The site on the ATPase subunit of bacterial phosphoribosylaminoimidazole carboxylase posed a mixed chemical problem. It consisted mostly of loops, in which prolines, aromatic rings and exposed backbone lay beside acidic and basic side chains, so a binder had to cover nonpolar surface while accommodating the polar groups around it.

Target sequence: MADITVKNLFDGIPESLAEEKIDGLLETSAFRVERIVSRGQASPPGYWYDQEEQEWVLLLSGSAGLKFFGQDALTILKPGDSLLIPAHARHRVEWTDPAQDTVWLAFFFSG

Starting antibody Fv: VH: QLQLQESGPGLVKPSETLTLTCTVSGGSISTKDVNWVWIRQPPGKGLEWIGHIYNLESTEYNPSLKSRVTVSVDTSKNQFSLKLNSVAATDTALYYCARIDHEKTGQAFDIWGQGTLVTVSS VL: QSALTQPASVSGSPGQSITISCTGTSSDIKNGDNVSWYQQHPGKAPELMIYKVSERPSGVSDRFSGSKSGNTASLTISGLQAEDEADYYCSSQDKNLGHVFGGGTKLTVL

In silico complex, binder last:
Amino acid sequence: MADITVKNLFDGIPESLAEEKIDGLLETSAFRVERIVSRGQASPPGYWYDQEEQEWVLLLSGSAGLKFFGQDALTILKPGDSLLIPAHARHRVEWTDPAQDTVWLAFFFSG
Amino acid sequence: QLQLQESGPGLVKPSETLTLTCTVSGGSISTKDVNWVWIRQPPGKGLEWIGHIYNLESTEYNPSLKSRVTVSVDTSKNQFSLKLNSVAATDTALYYCARIDHEKTGQAFDIWGQGTLVTVSS
Amino acid sequence: QSALTQPASVSGSPGQSITISCTGTSSDIKNGDNVSWYQQHPGKAPELMIYKVSERPSGVSDRFSGSKSGNTASLTISGLQAEDEADYYCSSQDKNLGHVFGGGTKLTVL
Repeated sequence: MADITVKNLFDGIPESLAEEKIDGLLETSAFRVERIVSRGQASPPGYWYDQEEQEWVLLLSGSAGLKFFGQDALTILKPGDSLLIPAHARHRVEWTDPAQDTVWLAFFFSG
Repeated sequence: QLQLQESGPGLVKPSETLTLTCTVSGGSISTKDVNWVWIRQPPGKGLEWIGHIYNLESTEYNPSLKSRVTVSVDTSKNQFSLKLNSVAATDTALYYCARIDHEKTGQAFDIWGQGTLVTVSS
Repeated sequence: QSALTQPASVSGSPGQSITISCTGTSSDIKNGDNVSWYQQHPGKAPELMIYKVSERPSGVSDRFSGSKSGNTASLTISGLQAEDEADYYCSSQDKNLGHVFGGGTKLTVL
């Protein structure tokens, strides 16, 4: 039997975070799970995510503003908020909190 | 239909600044959700993205050129421009302007200018 | 090294089908639909042939088709004609590098 270990999603965050830190937590044939840590990073001008997979995302700390293509209003996320981003729903991260870590948990799956 | 045309000097001396202008005709430079783009192609080589301006406000540049590049817009003339500082022989290329219309084609360059050759030589 | 890898050349005879590959070094091709293909004849500007992996702009022949599998996108040209002889570039967008192009593929029609 493989060792069972406890991992904390708030551990292992660098003091200096020039770019988002993306860690793969779990990957199976059905889905994958990532931890994403942001500190003020945002999508570059003119960059839109357009994903083949669906994404269920949960914000664990910090804050962020998401923009969906064709919508004027931002979707503001606070700790505890989650949402399902459908496949091919174009979106971008307009901002993440520059004063604290924004920790995201993301599930990617098909179907 | 919308057309793009590059203009500027064909010859620039090393260490000087290259300035190119792209004139938009048959449409407005102020169209929402558009990138106005600069791309270059050294002789006999492939295409290299230089940078763009998105929604007339925000710029993004190729990291390898970022310290030397500025893209700007003049809406009164329906034009956008490239400034590349401190040029060297390796900056000799065909320079294209192009458009991304995010609504029509996502992130593809759907319209290109005909290109202008810039030679860096003393 | 380009973030998108294409073969340097491919060749085919009139009437044949040929395929040009474009392989990314990241998962952006695998996980996204932002791949585009450009045809460039000598002395001419590139022209958009395929966007969003498989969509054709108005005026592009249905002999041109696009697809992807895993981290590889493909451009297929069926019923090859002499005027298809050109350079072909794939392109994608990388969050860190911006817009990236493959190194280009020279298609020769024999």

Nothing was measured in a laboratory; structures and effects alike were computed. Heavy and light chain residues carry the prefixes H: and L:, target residues carry none, and numbering is sequential along each chain. Each mutant was made from the working design, meaning the best so far, and compared with it.

The first mutation, H:E103Q, removed the charge from a CDR-H3 glutamate that lay against F69. It appeared to leave predicted affinity about where it was, and was not kept. The glutamine also rested on F69, which suggested that this contact did not depend on a negative charge.

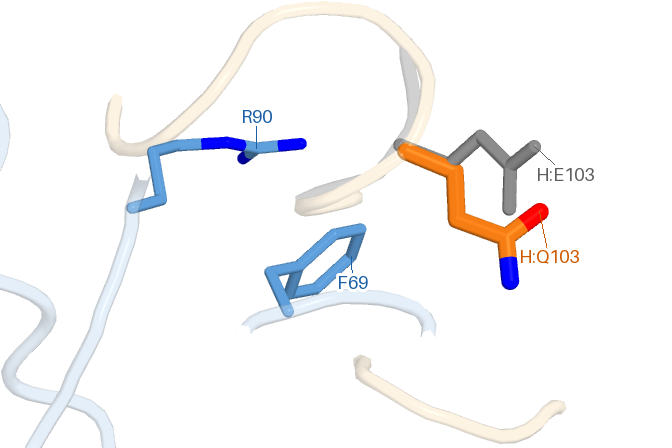
H:E103Q near F69 and R90, with the old side chain in gray, the new one in orange and target residues in blue. Dashes in these pictures mark polar contacts in a single prediction; the discussion ignores those that don't recur across predictions.

L:G32V and L:K95W were made together. The CDR-L1 glycine had only grazed D50 and Q51, whereas the CDR-L3 lysine had formed a salt bridge with E20, packed against Y47 and hydrogen-bonded to Y49. With this pair, affinity was expected to fall sharply, and both were discarded. The binder could no longer be placed reliably on the target. Loss of the lysine's charge pairing was a plausible cause, but crowding by the valine could not be excluded.

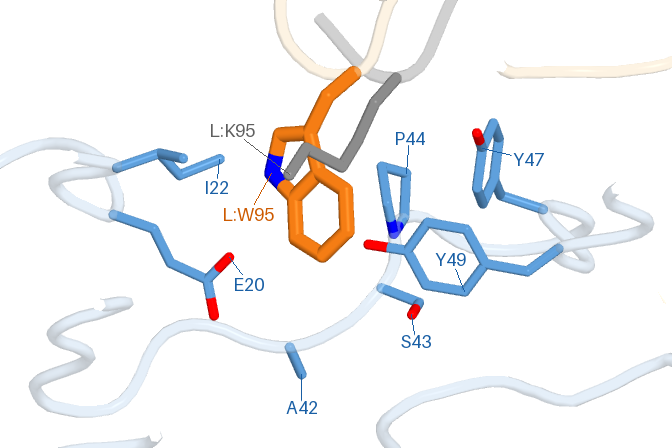
L:K95W with nearby target residues, including E20, Y47 and Y49.

L:D33N changed a CDR-L1 aspartate that shared a backbone hydrogen bond with D50, hydrogen-bonded to H88 and lay against both, with its carboxylate near those of D50 and E52. The binder bearing it outperformed the working design in the prediction and replaced it. The asparagine kept the backbone bond and the packing, but hydrogen-bonded to D50 in place of H88, and L:N31 gained contacts with E53. The amide probably relieved charge repulsion while offering D50 a hydrogen-bond donor of nearly unchanged shape.

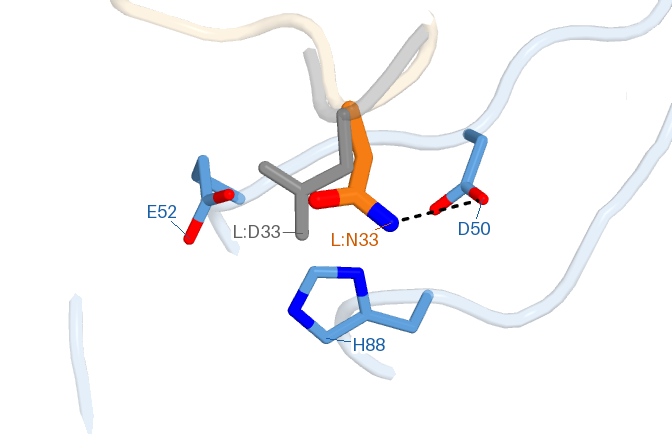
L:D33N beside D50, E52 and H88.

H:Y54A and H:H102S removed two rings at once. The CDR-H2 tyrosine had covered P45 and G46 and hydrogen-bonded to W48, and the CDR-H3 histidine had touched G46, W48 and F69, with its backbone bonded to R90. The pair seemed to leave modelled affinity lower and was dropped. The alanine reached only P45, the serine retained only the F69 and R90 contacts, and L:N31 lost contacts with E53. Reduced coverage of G46 and W48 probably mattered, although the two mutations could not be separated.

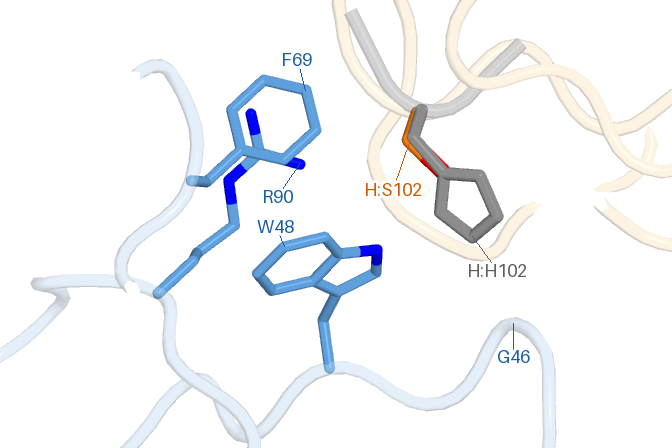
H:H102S among G46, W48, F69 and R90.

H:E103K reversed the charge of the glutamate resting on F69. With lysine there, affinity was predicted to hold roughly steady, and the glutamate was retained. The F69 contact persisted, while elsewhere H:Q107 met W48 and L:K30 formed a salt bridge with E27, without evident benefit. Charge thus appeared unimportant at H:103.

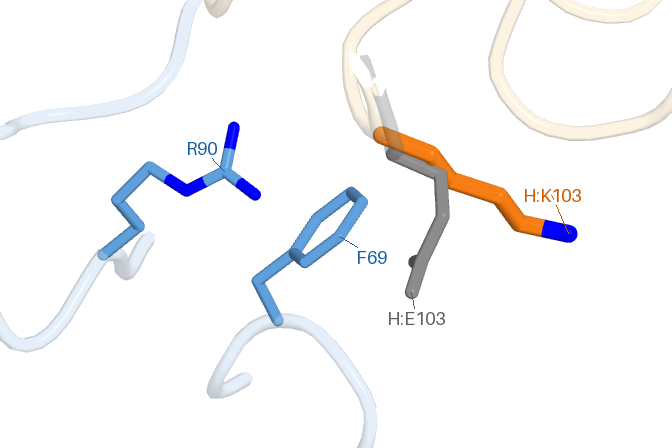
H:E103K near F69 and R90.

H:Y54T put a small, branched residue in place of the tyrosine that contacted P45, G46 and W48. In the computation, this mutant performed much like the working design, which stayed unchanged. The threonine touched only P45, and H:E60 lost its own contact with that proline. The ring was apparently dispensable in this background, although the contacts did not show what compensated for it.

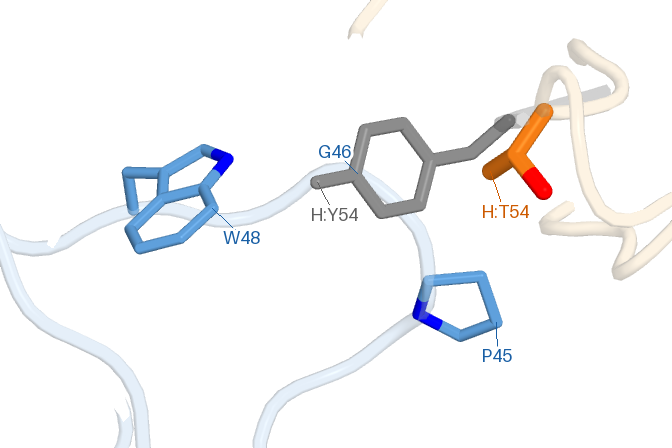
H:Y54T beside P45, G46 and W48.

H:S58V and L:N33Y altered a CDR-H2 serine lying against P45 and the asparagine that engaged D50 and H88. Together they appeared to leave predicted affinity far lower, and neither was kept. No dependable binding arrangement emerged. A tyrosine may have been too large for the position beside D50, but the valine may also have contributed.

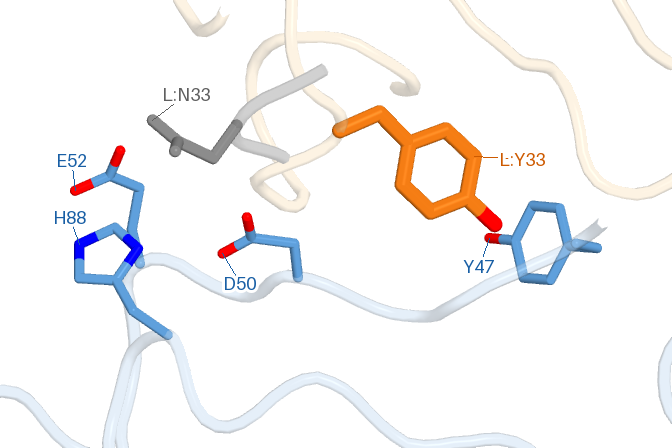
L:N33Y laid onto the earlier design's pose, with Y47, D50, E52 and H88.

L:K30R exchanged one basic side chain for another at a CDR-L1 position in marginal contact with E52. If the binder carried it, affinity was expected to fall, so the lysine stayed. The arginine formed a salt bridge with E27 but also approached the positive charge of R32, and neighboring L:N31 lost its backbone pairing with E52 and contacts with E53. These costs probably outweighed the new ion pair.

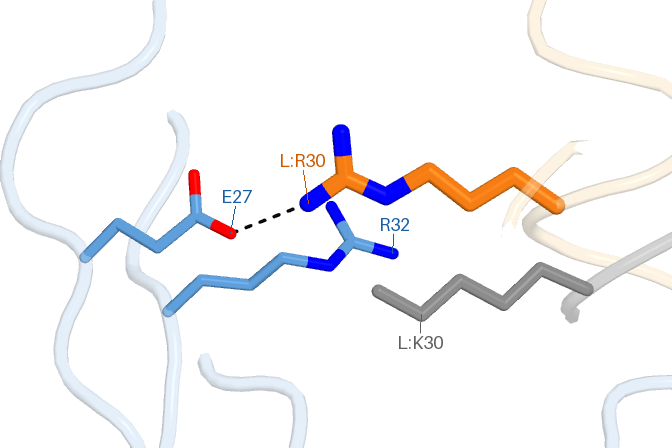
L:K30R near E27 and R32.

L:N31R replaced that neighboring asparagine, which had hydrogen-bonded to the backbone of E52 and E53 and had also bonded to and rested on the E53 side chain. The mutant outperformed the working design in predicted binding and was carried forward. The arginine preserved the backbone pairing with E52 and lay against R32 despite their like charges, while L:N34 lost a hydrogen bond to the W48 backbone. Arginines can stack when nearby acids offset their charge, and the added packing may have accounted for the gain.

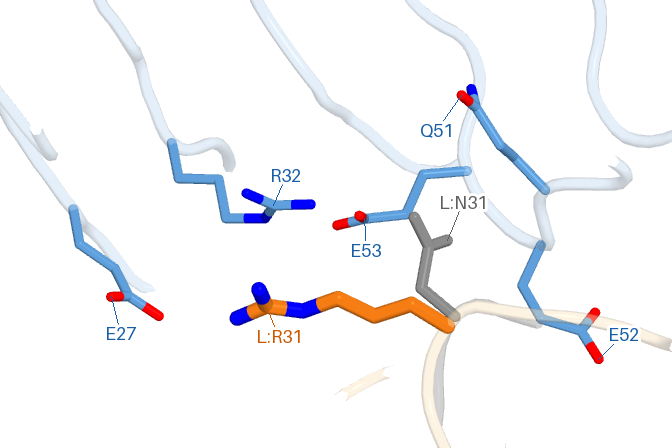
L:N31R with E27, R32, Q51, E52 and E53.

H:E103D shortened the glutamate on F69 by one methylene group. It seemed to leave computed affinity much lower and was rejected. The aspartate still touched F69, but the light chain contacts rearranged. L:R31 left R32 for a salt bridge with E34, and although other hydrogen bonds formed, the backbone pairings of L:R31 with E52 and L:N33 with D50 were lost. Since glutamine and lysine had been tolerated, length seemed to matter more than charge, but the local contacts did not explain the effect on the other chain.

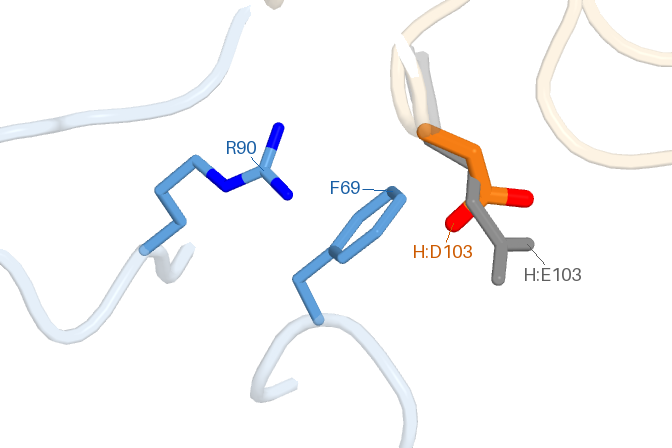
H:E103D near F69 and R90.

H:Y54N substituted a short amide for the tyrosine that covered P45 and G46 and bonded to W48. With asparagine there, affinity was predicted to fall steeply, and the tyrosine was kept. The modelled complex was too uncertain for contacts to be read. A polar amide may have suited the proline surface less well than the ring of tyrosine or the methyl group of threonine.

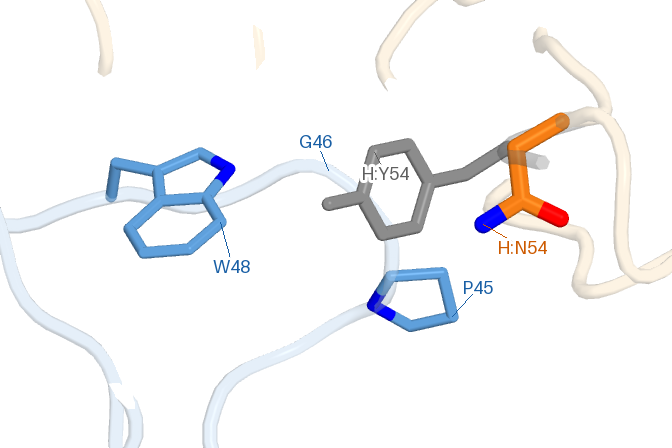
H:Y54N laid onto the earlier design's pose, with P45, G46 and W48.

H:Y54L placed an aliphatic side chain at the same position, where tyrosine spanned P45, G46 and W48. The binder bearing it underperformed the working design by a wide predicted margin and was set aside. The leucine only brushed P45 and G46, H:Q107 moved its hydrogen bond from the backbone of W48 to that of G46, and L:K95 lost contact with P44. Hydrophobicity alone was apparently insufficient. Close fit against P45, which tyrosine and threonine shared, was the likelier requirement, although threonine had been tested in an earlier background.

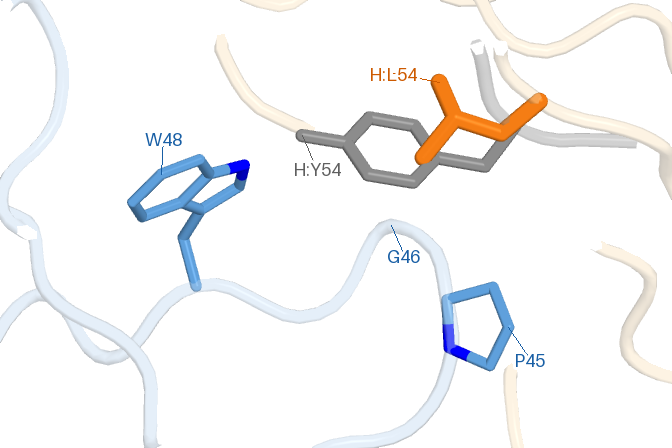
H:Y54L beside P45, G46 and W48.

H:E60V and H:Q107Y changed a CDR-H2 glutamate lying across P44 and P45 and a CDR-H3 glutamine hydrogen-bonded to the W48 backbone. The combination appeared to leave predicted affinity lower and was not adopted. The valine maintained both proline contacts, but the tyrosine lost the hydrogen bond and scarcely reached G46. New polar contacts from H:H102, L:R31 and L:N34 did not make up the difference. The contacts pointed toward H:Q107Y as the cause, but neither mutation was tested alone.

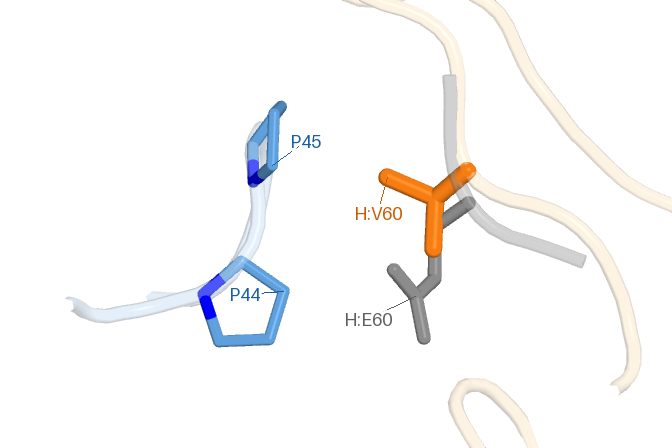
H:E60V beside P44 and P45.

H:N35E and L:G32S involved two lightly engaged residues, a CDR-H1 asparagine at the edge of G46 and the CDR-L1 glycine, then skirting D50 and E52. With both mutations, affinity was expected to rise, and this mutant became the working design. The glutamate packed against G46, while the serine remained peripheral. H:H102 gained a hydrogen bond to W48, L:N34 regained its bond to the W48 backbone, H:Q107 switched to the G46 backbone, and H:E103 left F69. A closer fit around G46 and W48 was a plausible explanation, though neither mutation could be credited individually.

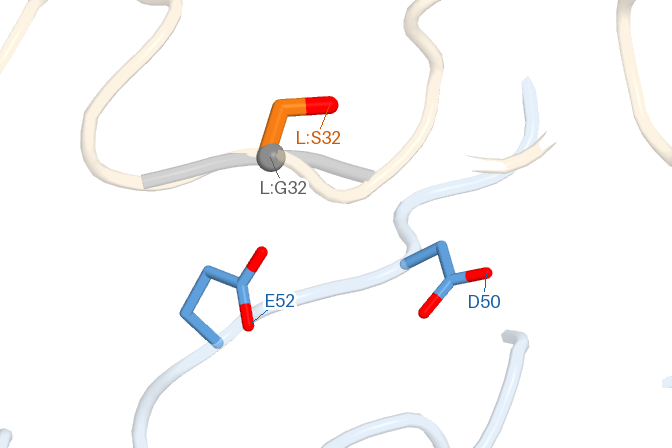
L:G32S near D50 and E52.

L:R31Y replaced the arginine, which by then lay against R32, formed a salt bridge with E34 and paired with the E52 backbone. The mutant performed about like the working design in the prediction, and the arginine was retained. The tyrosine kept the backbone pairing, hydrogen-bonded to R32 and packed against R32 and E53, while H:E103 returned to F69. These contacts and the relief of repulsion may have balanced the lost salt bridge.

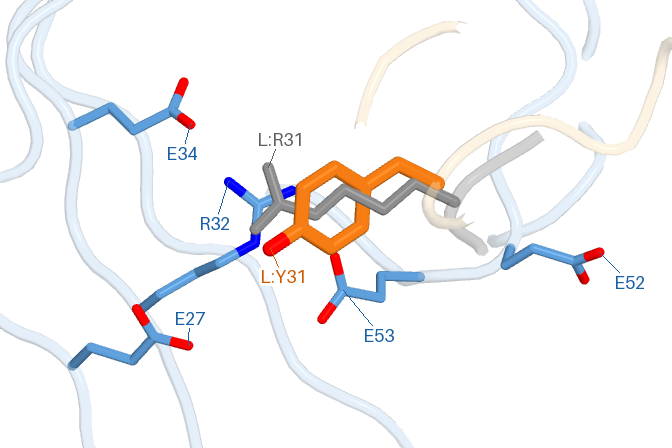
L:R31Y with E27, R32, E34, E52 and E53.

The best design overall carried H:N35E, L:N31R, L:G32S and L:D33N. It ranked far above the starting design in predicted binding, and its interface was modelled with confidence.

Final design: VH: QLQLQESGPGLVKPSETLTLTCTVSGGSISTKDVEWVWIRQPPGKGLEWIGHIYNLESTEYNPSLKSRVTVSVDTSKNQFSLKLNSVAATDTALYYCARIDHEKTGQAFDIWGQGTLVTVSS VL: QSALTQPASVSGSPGQSITISCTGTSSDIKRSNNVSWYQQHPGKAPELMIYKVSERPSGVSDRFSGSKSGNTASLTISGLQAEDEADYYCSSQDKNLGHVFGGGTKLTVL

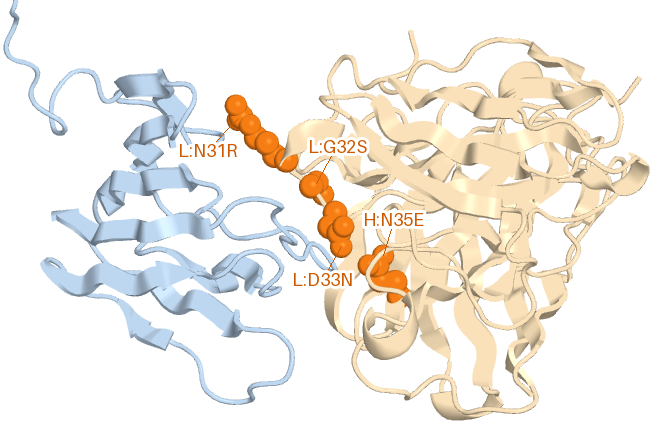
The whole final complex, with the target in pale blue, the binder in pale orange and the side chains that differ from the start as orange spheres.

Taken together, the predictions favored a CDR-L1 that paired its backbone with D50 and E52. They preferred a small neutral amide to an acid at L:33, and a large side chain able to lie against R32, either arginine or tyrosine, at L:31. Lysines at L:68 and L:95 met E52 and E20 in the best design, although neither was tested in isolation. In the heavy chain, the favored arrangement covered the stretch from P44 to W48, with tyrosine or possibly threonine at H:54, histidine at H:102, and glutamine at H:107 bonding to the target backbone. Glutamate at H:35 was favored in combination with serine at L:32, and H:103 tolerated long side chains regardless of charge.

The predictions disfavored aspartate at H:103, asparagine or leucine at H:54, and arginine at L:30. They also disfavored every pair that put a bulky aromatic in place of a hydrogen-bonding residue, whether at L:33, L:95 or H:107. Added salt bridges brought no net predicted benefit when they came with the loss of CDR-L1 backbone pairing.